User: The target is the ferredoxin subunit of 3-phenylpropionate dioxygenase from Thioalkalivibrio, and the binder is a nanobody.

Target sequence: MSDWVNVAPAGEIEPGKHQLVDVDDVPIAVFNIDGSYYAIEDLCSHEEYPIAEGEVKDNRITCPQHGAEFCLRTGAALTAPAYEPLTTFPVRIHEGVVQVRDDRWD

Starting nanobody: QLQLVESGGGLVQPGGSLRLSCAASGFTVGYYDMAWVRQPHGKGLEYIATIGSEDGSAYYSDSVKGRFTISRDNAKNTLYLQMNSLKPEDTAMYYCARLDHTEYGVLFYKGQGTQVTVSS

Predicted structure:
Amino acid sequence: MSDWVNVAPAGEIEPGKHQLVDVDDVPIAVFNIDGSYYAIEDLCSHEEYPIAEGEVKDNRITCPQHGAEFCLRTGAALTAPAYEPLTTFPVRIHEGVVQVRDDRWD
Amino acid sequence: QLQLVESGGGLVQPGGSLRLSCAASGFTVGYYDMAWVRQPHGKGLEYIATIGSEDGSAYYSDSVKGRFTISRDNAKNTLYLQMNSLKPEDTAMYYCARLDHTEYGVLFYKGQGTQVTVSS
């Protein structure tokens, strides 16, 4: 059972921006999309390339290396050449802080 | 069906006070984490206060801590923001929001907003 890790005070991540956090050597990117928060692993599922700096548009993120698009909300692969979804993580706002948890060990 | 209606905004001088209200319908305010957020003209949304479901624990951003108080009245299904010692930098559209903590993330639902203008 993994613990929640602090990312940033709520509101500190500007809309359209992300904050990277390392959770036990897992790089997790937490995005603010028009007030909603989502968390993905900073790793494109196709070739293990970092994805957090990819273009974000309409709740989609584009892998900067291969151009595959993914849903930021669910991780779903939306265009070729990607087949597998991005890994997503639970996010919460607790006592005014955005937190993320690596729930893969549950 | 979900509806949030903010009111109580207006023009006020620096140092003044306002009380914002948020009438909720389609859900019970006490069952959800709720927030006040604001958007200065040409800028993004800023979370300024949150209130937790059930226990009513409140958190404030550093920009408003000590000056603003979030509260709710479950009998009226209404969320409030008491704003004191207002400054010109508090000028913004103020929104009431419901926060849904889901397996995907934190989903954000806001109302239409009420304008607060702090000016001489």

Where does the nanobody sit?

Expert: It covers the target strands Ser36 to Tyr38 and Val91 to His94, along with nearby loops. Numbering runs sequentially along each chain, without an antibody scheme. All structures and binding effects here are computed predictions, and none has been measured.

User: Call the best design so far the parent. What happens on swapping the binder's valine 106 to tyrosine?

Expert: Val106 nestles among the target's Tyr37, Val91, Arg92 and Ile93, and its backbone hydrogen-bonds to that of Tyr37. With tyrosine, the modelled interaction gets much weaker. The mutant has no reliably predicted placement, probably because the ring is too large for this space.

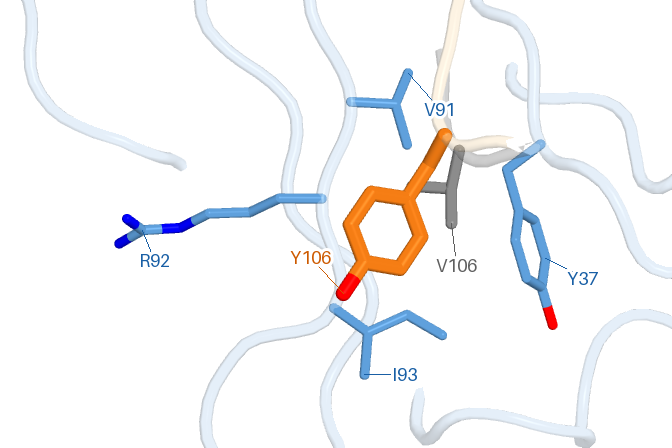
Binder valine 106 (gray) to tyrosine (orange), with target residues Tyr37, Val91, Arg92 and Ile93 in blue. These views use one predicted model apiece and draw its polar contacts as dashes; the description keeps to bonds found in a majority of the models.

User: What about glycine 52 to glutamate?

Expert: Gly52 makes no lasting contact with the target. The swap strengthens the modelled interaction, so this mutant becomes the parent. Glu52 hydrogen-bonds to the backbone of target Glu95, apparently bridging a gap that glycine cannot.

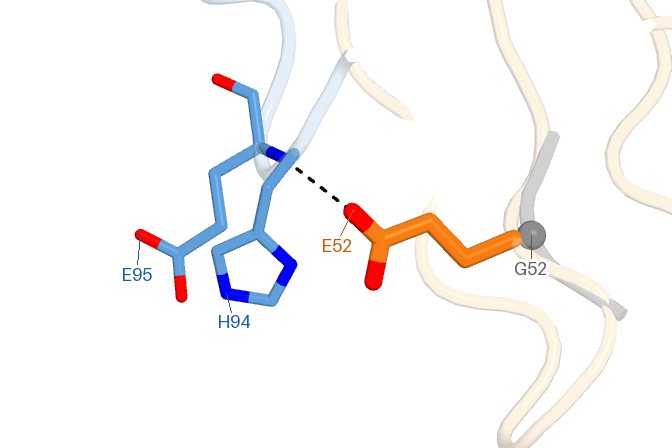
Glycine 52 to glutamate, with target His94 and Glu95.

User: And histidine 101 to lysine?

Expert: His101 rests against target Arg92 and hydrogen-bonds to the backbone of target Ile93. The modelled interaction becomes far weaker, and no dependable arrangement emerges for the complex. A positive charge placed beside the arginine may be repelled.

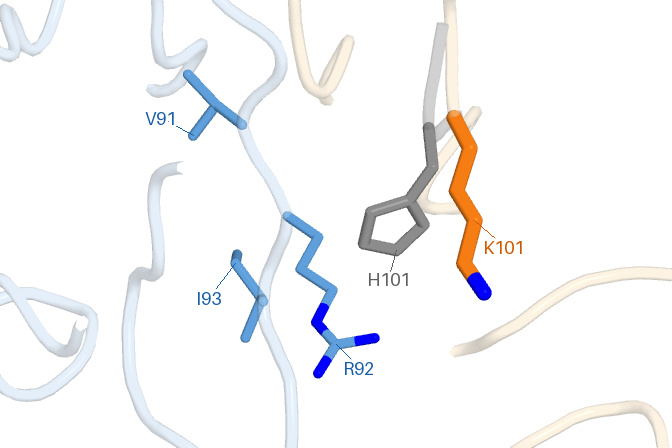
Histidine 101 to lysine, with target Val91, Arg92 and Ile93.

User: How does valine 106 to glutamate fare?

Expert: The valine still occupies its niche between target Tyr37 and the Val91 to Ile93 strand. Glutamate weakens the modelled interaction greatly, leaving no trustworthy structure to inspect. Burying a charge in such greasy surroundings is likely costly.

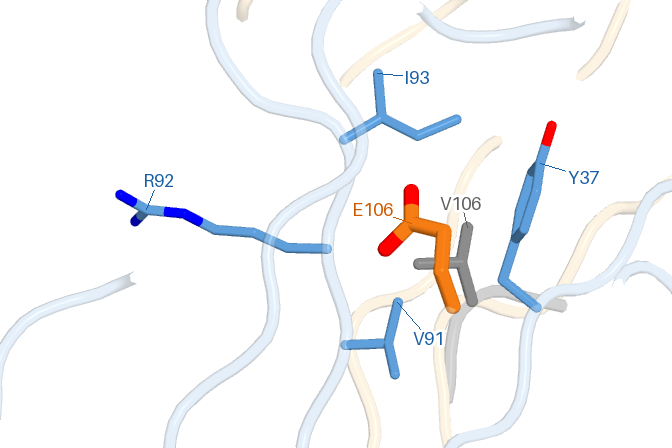
Valine 106 to glutamate, with target Tyr37, Val91, Arg92 and Ile93.

User: What does glycine 105 to glutamine do?

Expert: Gly105 only grazes the target's Tyr37, Tyr38 and Val91. The modelled interaction stays about the same, and the parent is kept. Gln105 lies against target Tyr38 and hydrogen-bonds to the backbone of target Arg73, while binder Tyr104 trades target Thr74 for Thr88 and Phe89. Binder Glu103 also nears target Asp103, and these like charges may offset the gains.

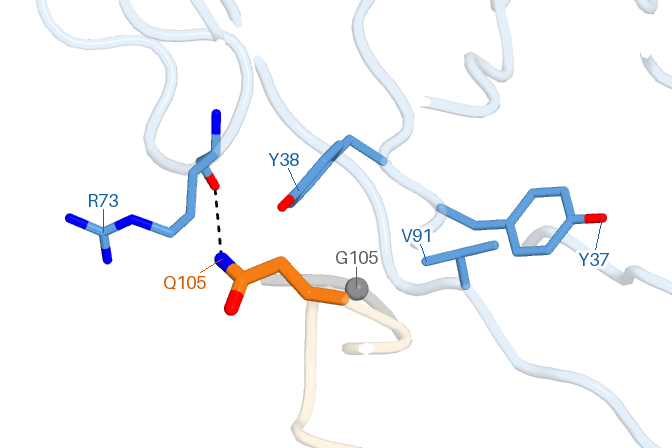
Glycine 105 to glutamine, with target Tyr37, Tyr38, Arg73 and Val91.

User: How about histidine 101 to asparagine?

Expert: The histidine meets target Arg92 and bonds to the Ile93 backbone. Here the modelled interaction gets weaker. Asparagine keeps both contacts, although binder Tyr104 loses target Thr74. The contacts explain little, but a small amide may cover the arginine less well than a ring does.

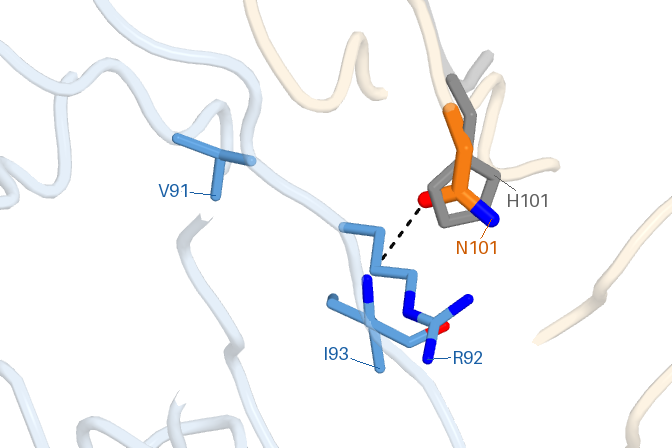
Histidine 101 to asparagine, with target Val91, Arg92 and Ile93.

User: And tyrosine 104 to asparagine?

Expert: Tyr104 leans on the target's Arg73 and Thr74. The swap leaves the modelled interaction essentially unchanged and is not kept. Asn104 merely brushes target Tyr37, Tyr38, Arg73, Thr88 and Phe89, which suggests that the ring's packing adds little in this parent.

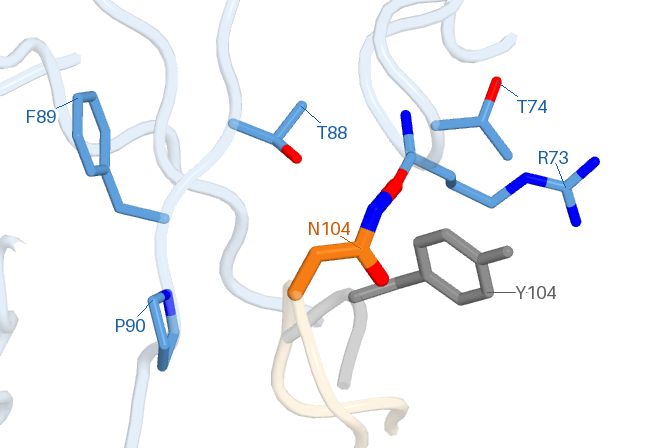
Tyrosine 104 to asparagine, with target Arg73, Thr74, Thr88, Phe89 and Pro90.

User: What comes of valine 106 to isoleucine?

Expert: Val106 has its backbone bond to target Tyr37 and packs against that residue, Val91, Arg92 and Ile93. A weaker modelled interaction results. Isoleucine preserves all of this, but binder His101 loses its bond to the target's Ile93 backbone. Even one extra carbon seems enough to disturb a neighbour.

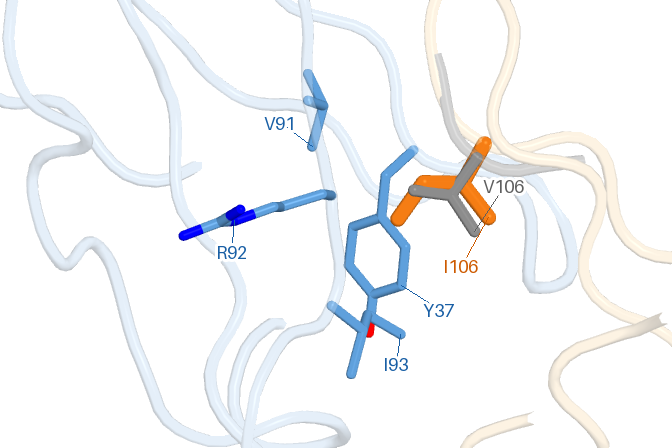
Valine 106 to isoleucine, with target Tyr37, Val91, Arg92 and Ile93.

User: What about histidine 101 to methionine?

Expert: The parent's histidine combines packing against target Arg92 with a bond to the Ile93 backbone. Methionine makes the modelled interaction weaker. It touches both residues but gives up the hydrogen bond, and a flexible, greasy chain is presumably a poor substitute for the polar ring.

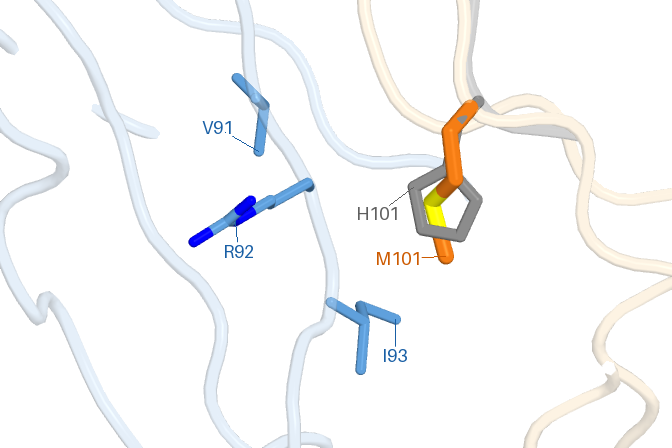
Histidine 101 to methionine, with target Val91, Arg92 and Ile93.

User: How does phenylalanine 108 to leucine turn out?

Expert: Phe108 lies over the target's Gly35 and Ser36, and its backbone hydrogen-bonds to Ser36. The modelled interaction gets stronger, and Leu108 joins Glu52 in the parent. Leucine retains the bond and the Gly35 contact, though not the packing against Ser36. Binder Leu45 now reaches target Asp34, and binder Tyr47 presses on target Gly35, so the smaller side chain may let the surfaces settle closer.

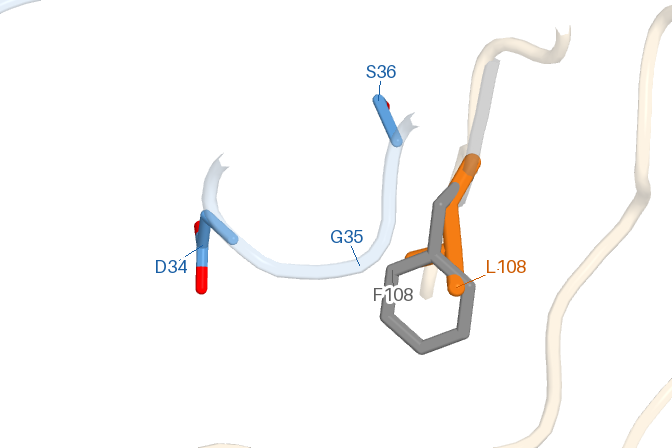
Phenylalanine 108 to leucine, with target Asp34, Gly35 and Ser36.

User: And glutamate 52 to threonine?

Expert: Glu52 bonds to the backbone of target Glu95. With threonine in its place, the modelled interaction weakens, so glutamate stays. Like glycine, threonine makes no persistent target contact and is probably too short to reach.

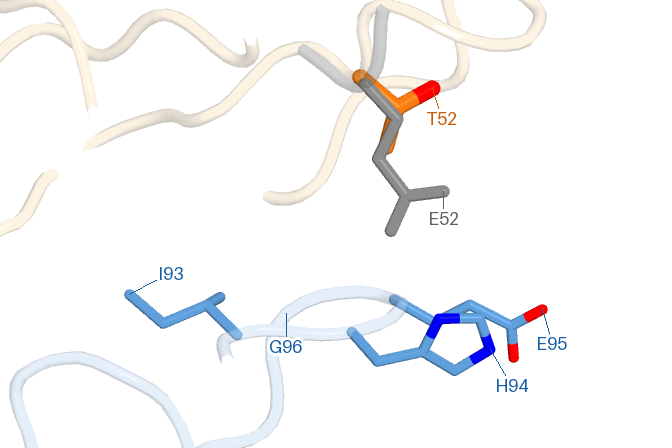
Glutamate 52 to threonine, with target Ile93, His94, Glu95 and Gly96.

User: What happens with glycine 105 to tryptophan?

Expert: The glycine just skims target Tyr37, Tyr38 and Val91. This mutant's modelled interaction is much weaker. Trp105 contacts target Tyr38, Arg73 and Thr74 and bonds to the Arg73 backbone. However, binder Tyr104 leaves target Arg73 and Thr74 for Pro90, and binder Leu45 loses target Asp34. The bulky ring may wedge the surfaces apart despite its own new contacts.

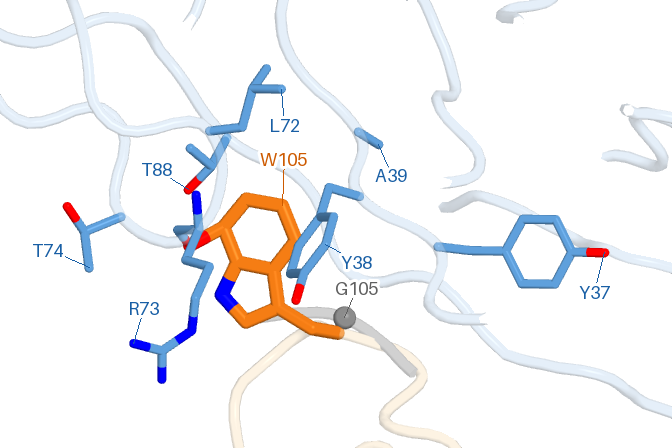
Glycine 105 to tryptophan, with target residues including Tyr38, Arg73 and Thr74.

User: How about histidine 101 to tyrosine?

Expert: In the current parent, His101 simply rests on target Arg92. The modelled interaction holds about level, so histidine remains. Tyr101 also meets Arg92 and bonds to the backbone of target Ile93, which gains contact with binder Leu99 and loses it with binder Val106. Since lysine, asparagine and methionine all fall short, a flat aromatic ring is plausibly what suits the arginine.

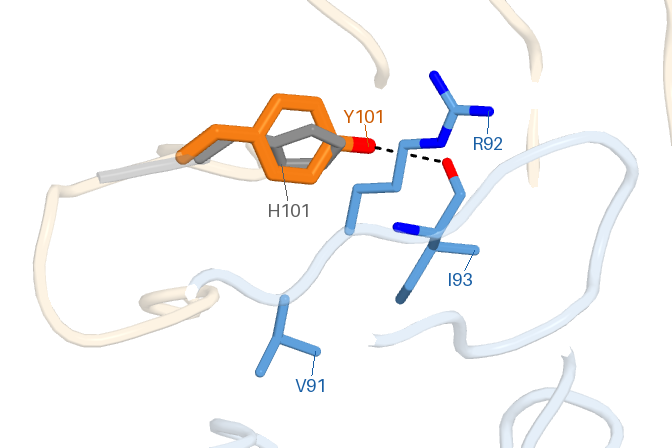
Histidine 101 to tyrosine, with target Val91, Arg92 and Ile93.

User: What does leucine 108 to alanine do?

Expert: Leu108 covers target Gly35 and bonds through its backbone to target Ser36. Alanine gives a weaker modelled interaction. The bond survives, but the packing goes. Binder Lys110 gains a salt bridge to target Asp34 and a hydrogen bond to its backbone, which apparently cannot make up for the missing nonpolar contact.

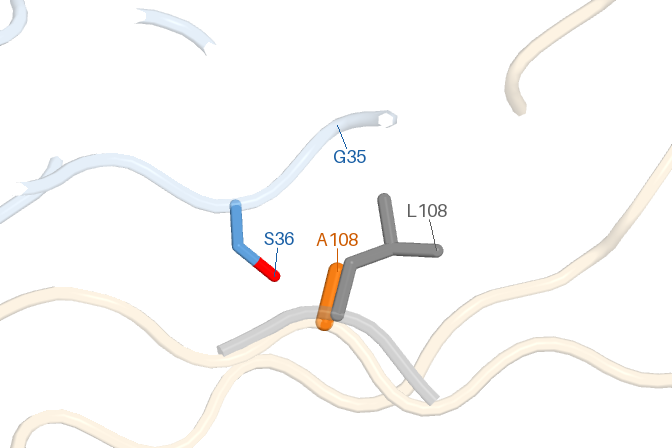
Leucine 108 to alanine, with target Gly35 and Ser36.

User: And tyrosine 104 to glutamine?

Expert: The tyrosine sits against target Arg73 and Thr74. There is little change in the modelled interaction, and the parent stands. Gln104 makes only glancing contact with target Tyr37, Tyr38, Arg73 and Thr74, again implying that the ring is dispensable in this setting.

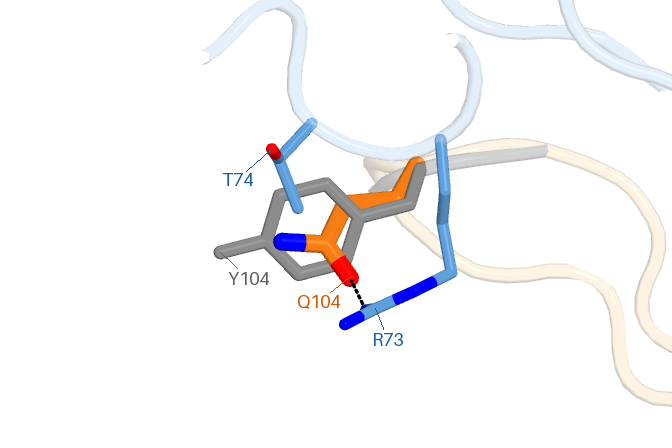
Tyrosine 104 to glutamine, with target Arg73 and Thr74.

User: How does glycine 105 to valine fare?

Expert: Gly105 is only in faint contact with target Tyr37, Tyr38 and Val91. The modelled interaction is about as strong as before, so the swap is dropped. Val105 packs against target Tyr38 and Arg73, and binder Tyr104 moves from target Arg73 and Thr74 to Thr88 and Phe89. Binder Glu103 approaches the similarly charged target Asp103, and the gains and costs may cancel.

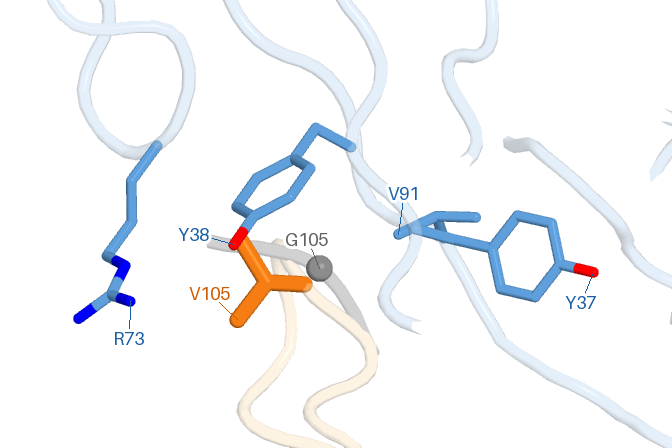
Glycine 105 to valine, with target Tyr37, Tyr38, Arg73 and Val91.

User: What about glycine 105 to alanine?

Expert: Again the glycine hardly engages target Tyr37, Tyr38 and Val91. Alanine makes the modelled interaction stronger and is carried forward. It rests on target Tyr38, binder Tyr104 exchanges target Arg73 and Thr74 for Thr88, and binder Glu103 forms a backbone-to-backbone hydrogen bond with target Val91, despite nearing target Asp103. A methyl group may fill the gap while permitting that bond, which the larger replacements do not gain.

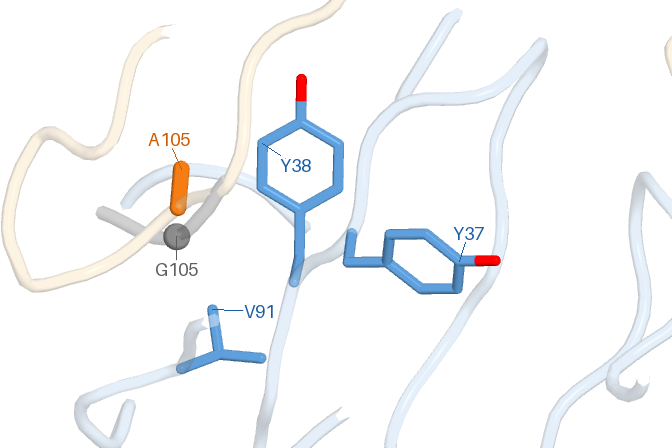
Glycine 105 to alanine, with target Tyr37, Tyr38 and Val91.

User: Which design is best overall?

Expert: It combines glycine 52 to glutamate, phenylalanine 108 to leucine and glycine 105 to alanine. Its modelled interaction is far stronger than the starting nanobody's, and its interface is predicted with confidence.

Its sequence: QLQLVESGGGLVQPGGSLRLSCAASGFTVGYYDMAWVRQPHGKGLEYIATIESEDGSAYYSDSVKGRFTISRDNAKNTLYLQMNSLKPEDTAMYYCARLDHTEYAVLLYKGQGTQVTVSS

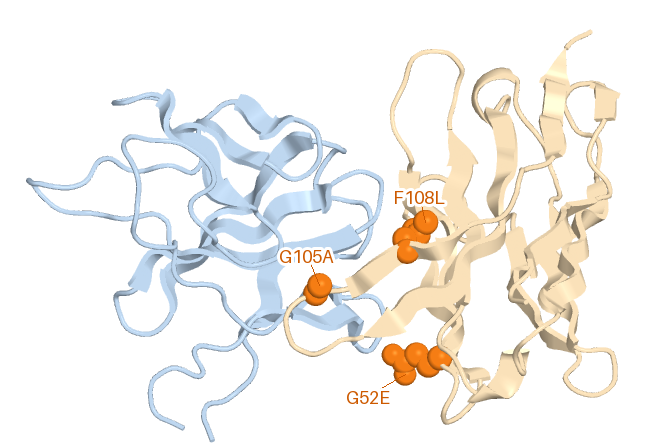
The whole final complex, with the target pale blue, the binder pale orange and the side chains that differ from the start as orange spheres.

User: So what does this target want from a binder?

Expert: The predictions favor a close fit with hydrogen bonds to the target's backbone. At the centre, they prefer valine at binder position 106, between target Tyr37 and the Val91 to Ile93 strand, and histidine or tyrosine at binder position 101, against target Arg92.

Around that core, they favor a small alanine at 105 on target Tyr38, a medium-sized leucine at 108 over target Gly35, and a glutamate at 52 long enough to reach the backbone of target Glu95. Binder position 104 tolerates polar amides, at least while its neighbour is Gly105. The binder's Tyr47, Tyr59 and Leu107 also line the interface, but no mutant tests them.

The predictions argue most strongly against a large ring or negative charge at binder position 106, lysine at 101 and tryptophan at 105. They also disfavor isoleucine at 106, asparagine or methionine at 101, and short side chains at 52 or 108.